Designing a minibinder against a serine hydrolase family protein

The target is a serine hydrolase family protein, with this sequence: MNTNIFIFHGTEGYPEENWFPWLKEKLEAKGCKVIVPQFPTPPIIPAKILEWFDVLKDYQKDINDNTIFIGHSLGGVFTLRILEKLRHPVKAVFLTGTPIGIQPILNYYRDNSFSGFDFDWENIKNKSKNFVVFQSDNDPYVGLENGKELAKNLGIELSFIPNAGHFNKKAGYTKFEKLWNKLEPLLKN

The starting binder has this sequence: NRELIREVERLFREAIDLVLRVRRRADREGYDDDLDYLEDQLYRAGDIVFFVLFKLERGEFDDDDEPRRLIREAEDIIDETERRFRRR

Folding the sequences together gives this model.
């Protein structure tokens, strides 16, 4: 079975950061196609969602009913905006440290083109068969209420991880076993 | 308010140029607390000027006094950061 997996980095991120290479290796060992795009995200200047959609155009044929999206931080917000535009559901969506506009969020105005307008939650909920949301209590960028409200709007229970920071390398996340444990069962069939 | 927008654009360019210079130094010599602090200051300045741009584009300032104060604050941060960076 060929499952297409997208891993989306956040602000000023890149495909080889954090736990992304570790997860890619595990997924490829299961026979998945793993796509970890580089999005334009210069320093200082806010990232622009239209530029991220321009990059995604190259992968339109890889997005189908069996696709799984995995988003970190701003990459999670981008995932939500993709879901709003899809004409069909995907298999699953994993969101980690994802700012949906509930302060405090460090550098909130810089994410304006992604999260500066309402989310169509009813539409989003219908675009994935499964949702998993990870949030910690000490994320220095994204307050806990973002994860709680995100899970509430998606109609799921939050996958809370105490003391996990922003789920990045600085917080010790060069591997993300709890994510793998929820993801691996979805790869059957 | 073309003048204010041009000033914001200038400050963005200056902050970007300086953060890239800080990062190139850090790539050669490693980060220390001072280089971390300088980079943080440039992001603070960037946040200020983006806030000004965001509000200017929406016509949300009552007059030019507040946006000019914010632009000067960001400029002072960038200028002090550059002075400290050059002294290293």

Structures and outcomes alike are computed rather than measured, with each effect drawn from a comparison of predicted interfaces.

Round 1 changes L to M at position 42, in the binder's second helix. Does this variant bind less or more avidly than the starting design, our first reference? Prediction: less avidly. Binder L42 only grazes target I44, yet with methionine the binder has no reliable placement on the target. So light a contact does not explain the loss, though leucine may help hold the binder's helices in shape. The reference stays.

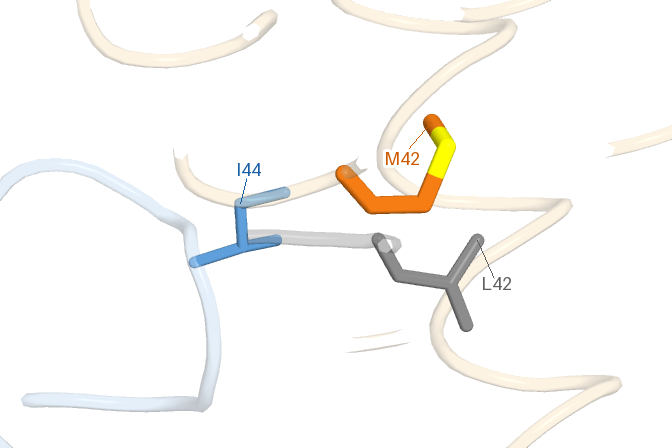
L to M at position 42 beside target I44, with the old side chain gray, the new one orange and target residues blue. Each close-up shows one of several predicted models, with close polar atoms joined by dashes; the text goes by what most predictions agree on, which may be fewer bonds.

Round 2 changes I to S at position 16, in the first helix. Is binding enhanced? Prediction: yes, greatly enhanced. Isoleucine rests against target I44 and I45. Serine keeps the I45 contact and forms a hydrogen bond to the backbone of target P43. Nearby, binder F12 gains contact with target P46 and binder L20 with target P43, while binder Y43 stops packing against target E12. A small polar side chain probably lets the helix settle closer to this target loop. The variant becomes the reference.

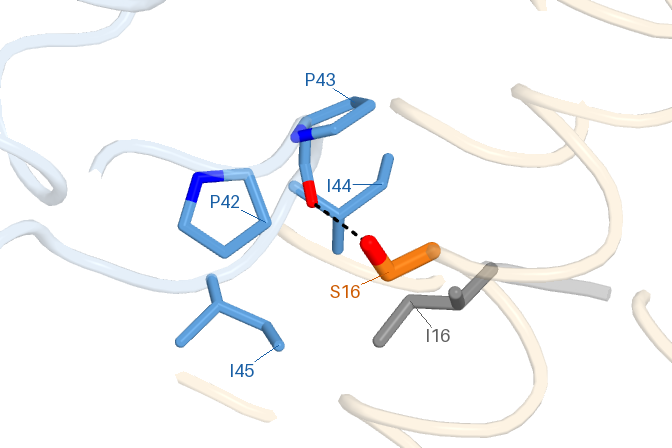
I to S at position 16, with target P42, P43, I44 and I45.

For round 3, consider V to I at position 22, in the first helix. Does it raise, lower or preserve binding? Prediction: it roughly preserves it. Neither residue makes lasting contact with the target, so the extra carbon presumably has little to offer the interface. The edit is not carried forward.

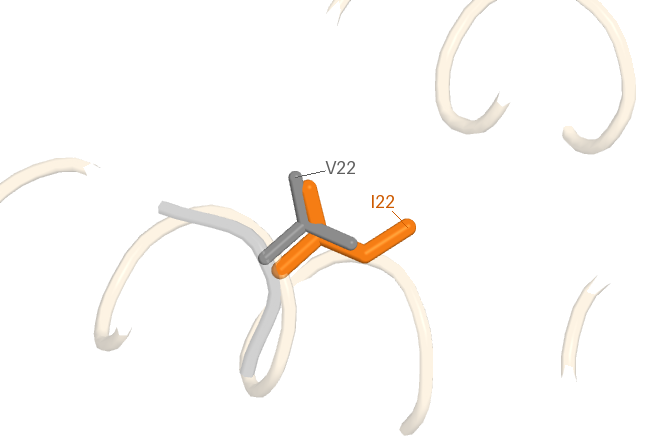
V to I at position 22, with no target residue near enough to draw.

Round 4 changes S to M at position 16. Would you expect this variant to bind less or more avidly than the reference? Prediction: far less avidly. Methionine lacks the hydroxyl that bonds to the backbone of target P43, and no dependable bound arrangement emerges. Since isoleucine also does much worse than serine, this spot seems poorly suited to larger, greasy side chains. S16 stays.

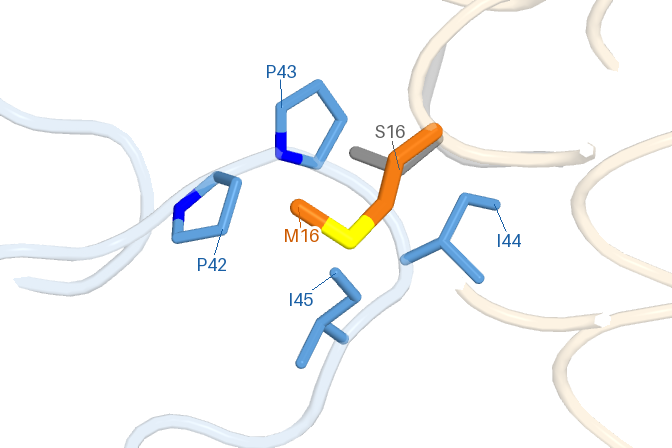
S to M at position 16, with the variant laid onto the reference's pose beside target P42, P43, I44 and I45.

Round 5 changes R to L at position 23, in the first helix. Does this enhance binding? Prediction: no, it is greatly diminished. Binder R23 forms a salt bridge with target E12, whereas leucine makes no consistent target contact. The likely cause is the loss of both the reach and the positive charge needed to pair with that acidic loop residue. R23 stays.

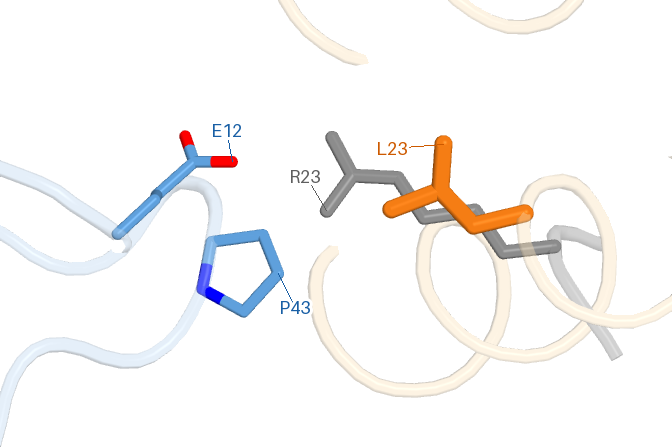
R to L at position 23, with target E12 and P43.

In round 6, take A to E at position 15, in the first helix. Is binding raised, lowered or preserved? Prediction: sharply lowered. The alanine's methyl group lies against target I44, and with glutamate the binder's placement becomes uncertain. A longer, charged side chain probably crowds the isoleucine and would have to shed water against a surface that offers nothing in return. A15 stays.

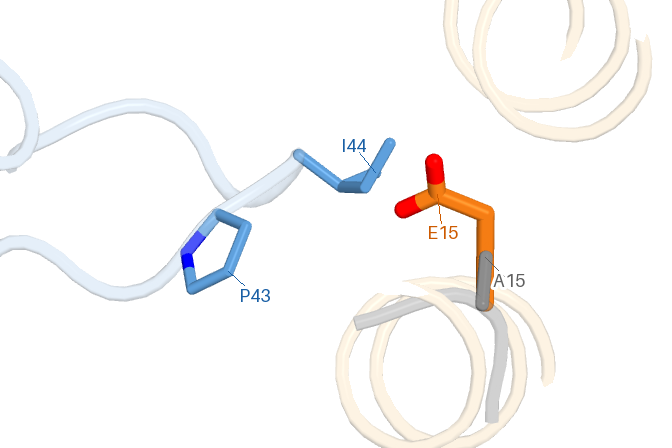
A to E at position 15, with the variant laid onto the reference's pose beside target P43 and I44.

Round 7 changes L to S at position 20, in the first helix. Does the variant hold the target less or more avidly? Prediction: far less avidly. Binder L20 leans on the ring of target P43, a contact gained in round 2. With serine, no convincing complex forms in the prediction. The residue that suits position 16 appears too small and polar here, one turn along the helix, to cover the proline. L20 stays.

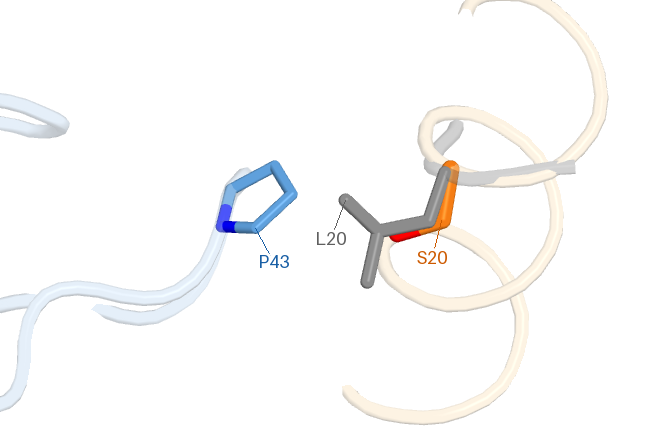
L to S at position 20, with target P43.

Round 8 changes F to W at position 12, in the binder's first helix. Is binding enhanced? Prediction: no, greatly diminished. Phenylalanine spans target I44, I45 and P46. Tryptophan still meets I44 and P46, but it loses I45 and the binder shifts on the target. Its double ring may be too bulky to fit without moving the rest of the helix. F12 stays.

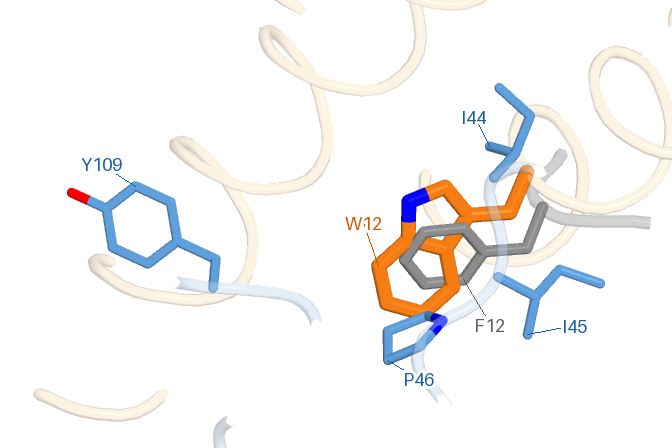
F to W at position 12, with target I44, I45, P46 and Y109.

For round 9, consider F to M at position 50, in the second helix. Does it raise, lower or preserve binding? Prediction: it essentially preserves it. Binder F50 touches target P46, Y109 and N112, and methionine keeps the contacts with P46 and Y109. This suggests that neither the aromatic ring nor its contact with N112 is essential. The reference is unchanged.

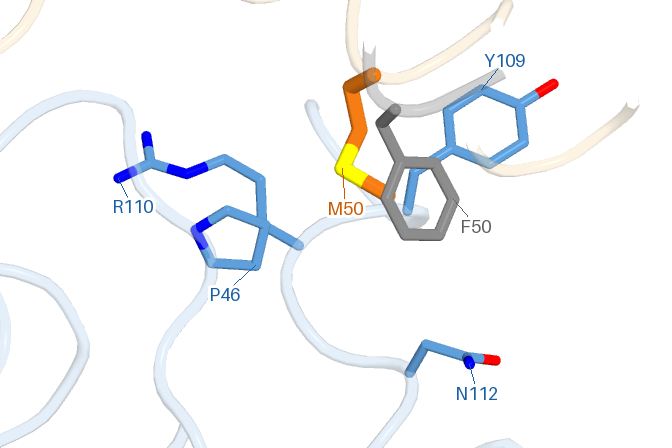
F to M at position 50, with target P46, Y109, R110 and N112.

Round 10 changes D to I at position 47, in the second helix. Does this variant bind less or more avidly than the reference? Prediction: less avidly. Aspartate only brushes target N107 and Y109, while isoleucine sits against Y109. The added packing does not account for the decline; a branched, nonpolar side chain may be a poor match for these partly polar surroundings. The edit is set aside.

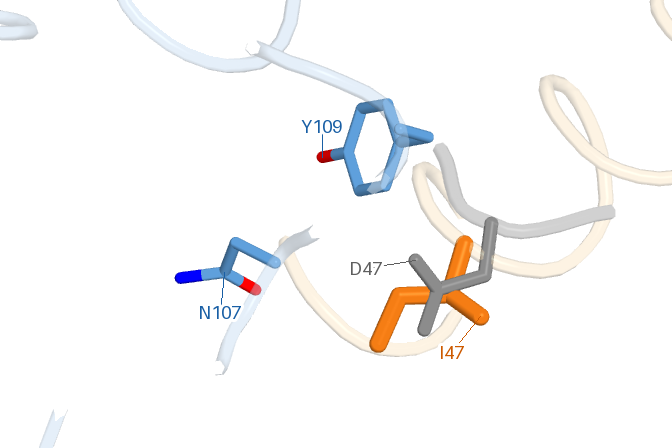
D to I at position 47, with target N107 and Y109.

Round 11 changes F to V at position 12. Does binding improve? Prediction: no, it is diminished. Valine keeps the contact with target I45 but gives up those that phenylalanine makes with I44 and P46. Elsewhere, binder F54 gains contact with target Y108. Valine's particular shape may fit this loop poorly, although the lost contacts alone do not establish the cause. F12 stays.

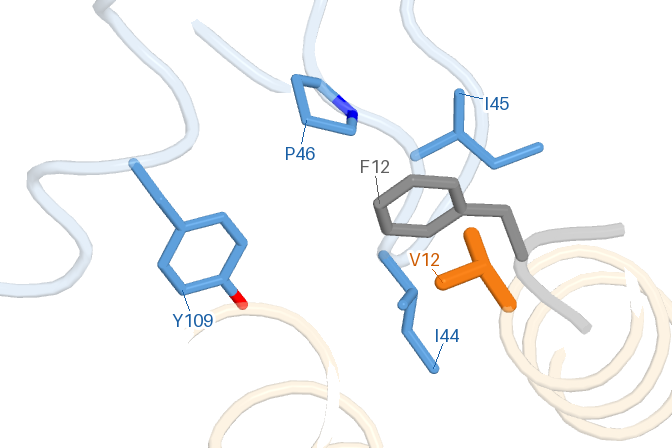
F to V at position 12, with target I44, I45, P46 and Y109.

In round 12, take F to A at position 12. Is binding raised, lowered or preserved? Prediction: roughly preserved. Alanine merely skims target I44 and I45 and misses P46, while binder Y43 regains its packing against target E12. That gain may offset the missing ring, but the contacts do not clearly explain why alanine fares better than valine. Size alone is evidently a poor guide here. The reference keeps F12.

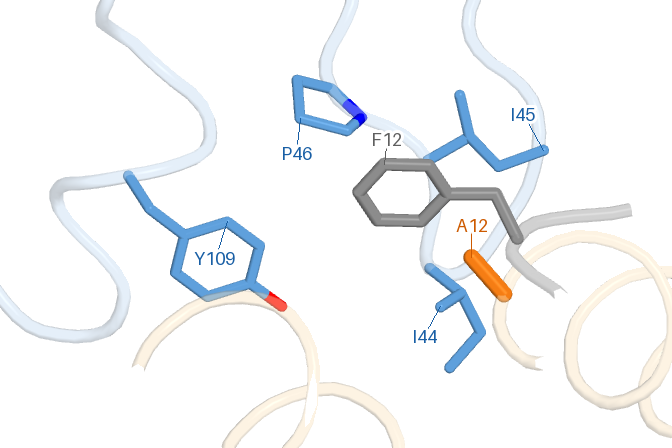
F to A at position 12, with target I44, I45, P46 and Y109.

Round 13 changes D to Q at position 47. Would you expect the variant to bind less or more avidly? Prediction: more avidly. Where aspartate scarcely reaches the target, glutamine lies against target Y109, and binder Y43 gains contact with target N107. Isoleucine also removes the charge and reaches Y109, so glutamine's advantage probably lies in its flexible length and polar amide. This variant, carrying S16 and Q47, becomes the reference.

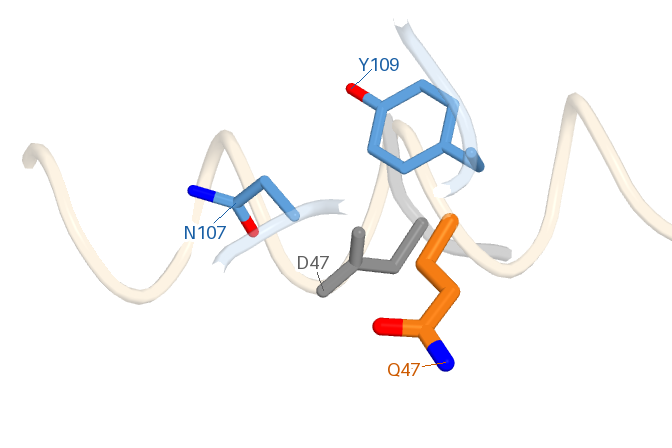
D to Q at position 47, with target N107 and Y109.

Round 14 changes F to A at position 50. Is binding enhanced? Prediction: yes, enhanced. Phenylalanine contacts target P46, Y109 and N112, whereas alanine nestles against Y109 and R110. Binder Q47 now forms a hydrogen bond to the backbone of target L106, and binder F51 meets target Y109. Binder Y43 trades its packing against target N107 and R110 for target E12, and binder S16 loses a contact with target I44. Removing the ring plausibly lets the second helix seat more snugly. A50 joins S16 and Q47 in the new reference.

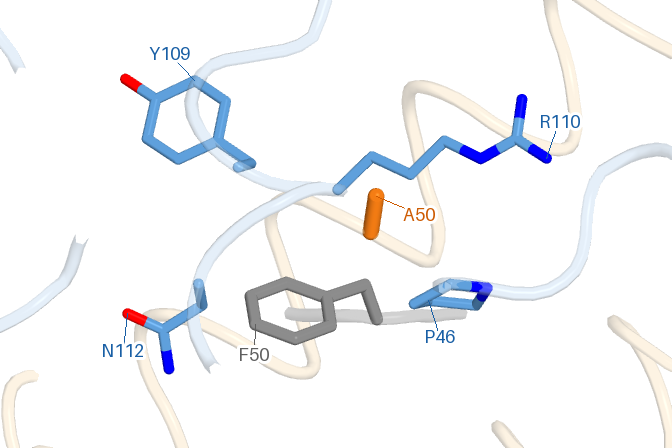
F to A at position 50, with target P46, Y109, R110 and N112.

For round 15, consider F to K at position 51, in the second helix. Does it raise, lower or preserve binding? Prediction: it more or less preserves it. Both side chains rest on target Y109. Lysine's hydrocarbon stem can probably stand in for the ring while its charged tip stays in water. The reference keeps F51.

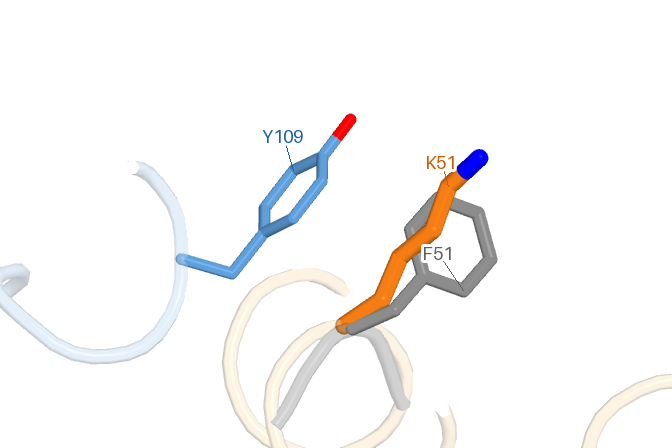
F to K at position 51, with target Y109.

Round 16 changes V to A at position 19, in the first helix. Does this variant bind less or more avidly than the reference? Prediction: far less avidly. Binder V19 fits against target P43 and I44. With alanine, the binder adopts a different pose in which position 19 meets target F117 instead. Valine's two methyl groups appear to help anchor the helix on the loop. V19 stays.

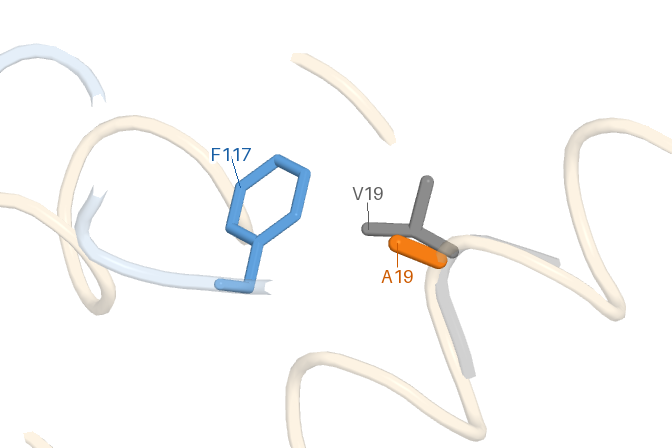
V to A at position 19, with the old binder laid onto the new pose beside target F117.

Round 17 changes F to I at position 12. Does this enhance binding? Prediction: no, it is essentially unaltered. Like phenylalanine, isoleucine reaches target I44, I45 and P46, so an aromatic ring seems unnecessary for covering them. Binder F54 loses contact with target Y108 and binder E57 loses its hydrogen bond to target N112, at no apparent net cost. The reference keeps F12.

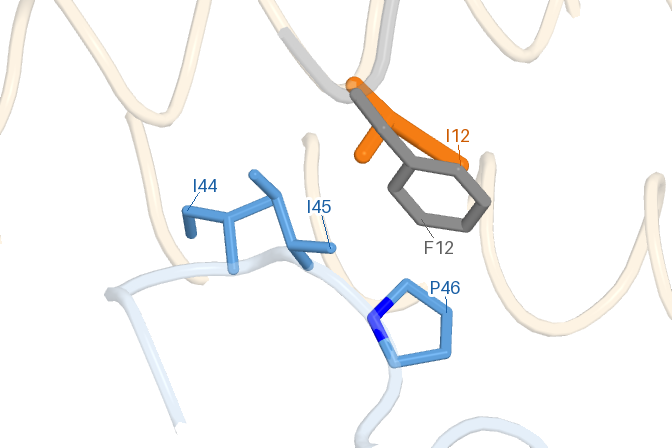
F to I at position 12, with target I44, I45 and P46.

The best design overall is the one from round 14, which combines I to S at position 16, D to Q at position 47 and F to A at position 50. It is predicted to bind far better than the start, and its interface is modelled with confidence.

Its sequence is: NRELIREVERLFREASDLVLRVRRRADREGYDDDLDYLEDQLYRAGQIVAFVLFKLERGEFDDDDEPRRLIREAEDIIDETERRFRRR

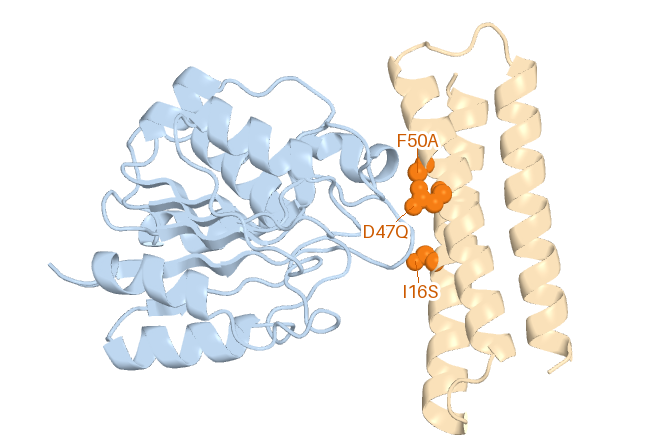
The whole final complex, with the target pale blue, the binder pale orange and the side chains that differ from the start as orange spheres.

The predictions favor a first helix that closely fits the target loop from P43 to P46. On the binder, that means a small alanine at 15 against target I44, a serine at 16 bonding to the backbone of target P43, and hydrophobic V19 and L20 covering that proline. Binder R23 supplies a long, positive partner for target E12. Binder position 12 is more forgiving, with phenylalanine, isoleucine and alanine faring about equally.

On the second helix, the predictions favor a neutral, polar glutamine at 47, reaching the backbone of target L106, and a small alanine at 50 against target Y109 and R110. Leucine is preferred to methionine at 42, while 51 accepts phenylalanine or lysine. In the final model, binder Y43 forms a hydrogen bond to target E12, and binder F54 lies across target Y108, Y109 and N112. Binder E57 and R58 both bond to target N112, with R58 also reaching the backbone of target G116. These last four positions are never edited, so their importance is untested.

The predictions argue against large greasy side chains at binder position 16, glutamate at 15, trimming 19 or 20, giving up the salt bridge at 23, tryptophan or valine at 12, and isoleucine at 47. Overall, they favor keeping the hydrophobic cover on the target's loop, using small residues where the helices approach closely, and placing polar side chains where they can meet the target's backbone.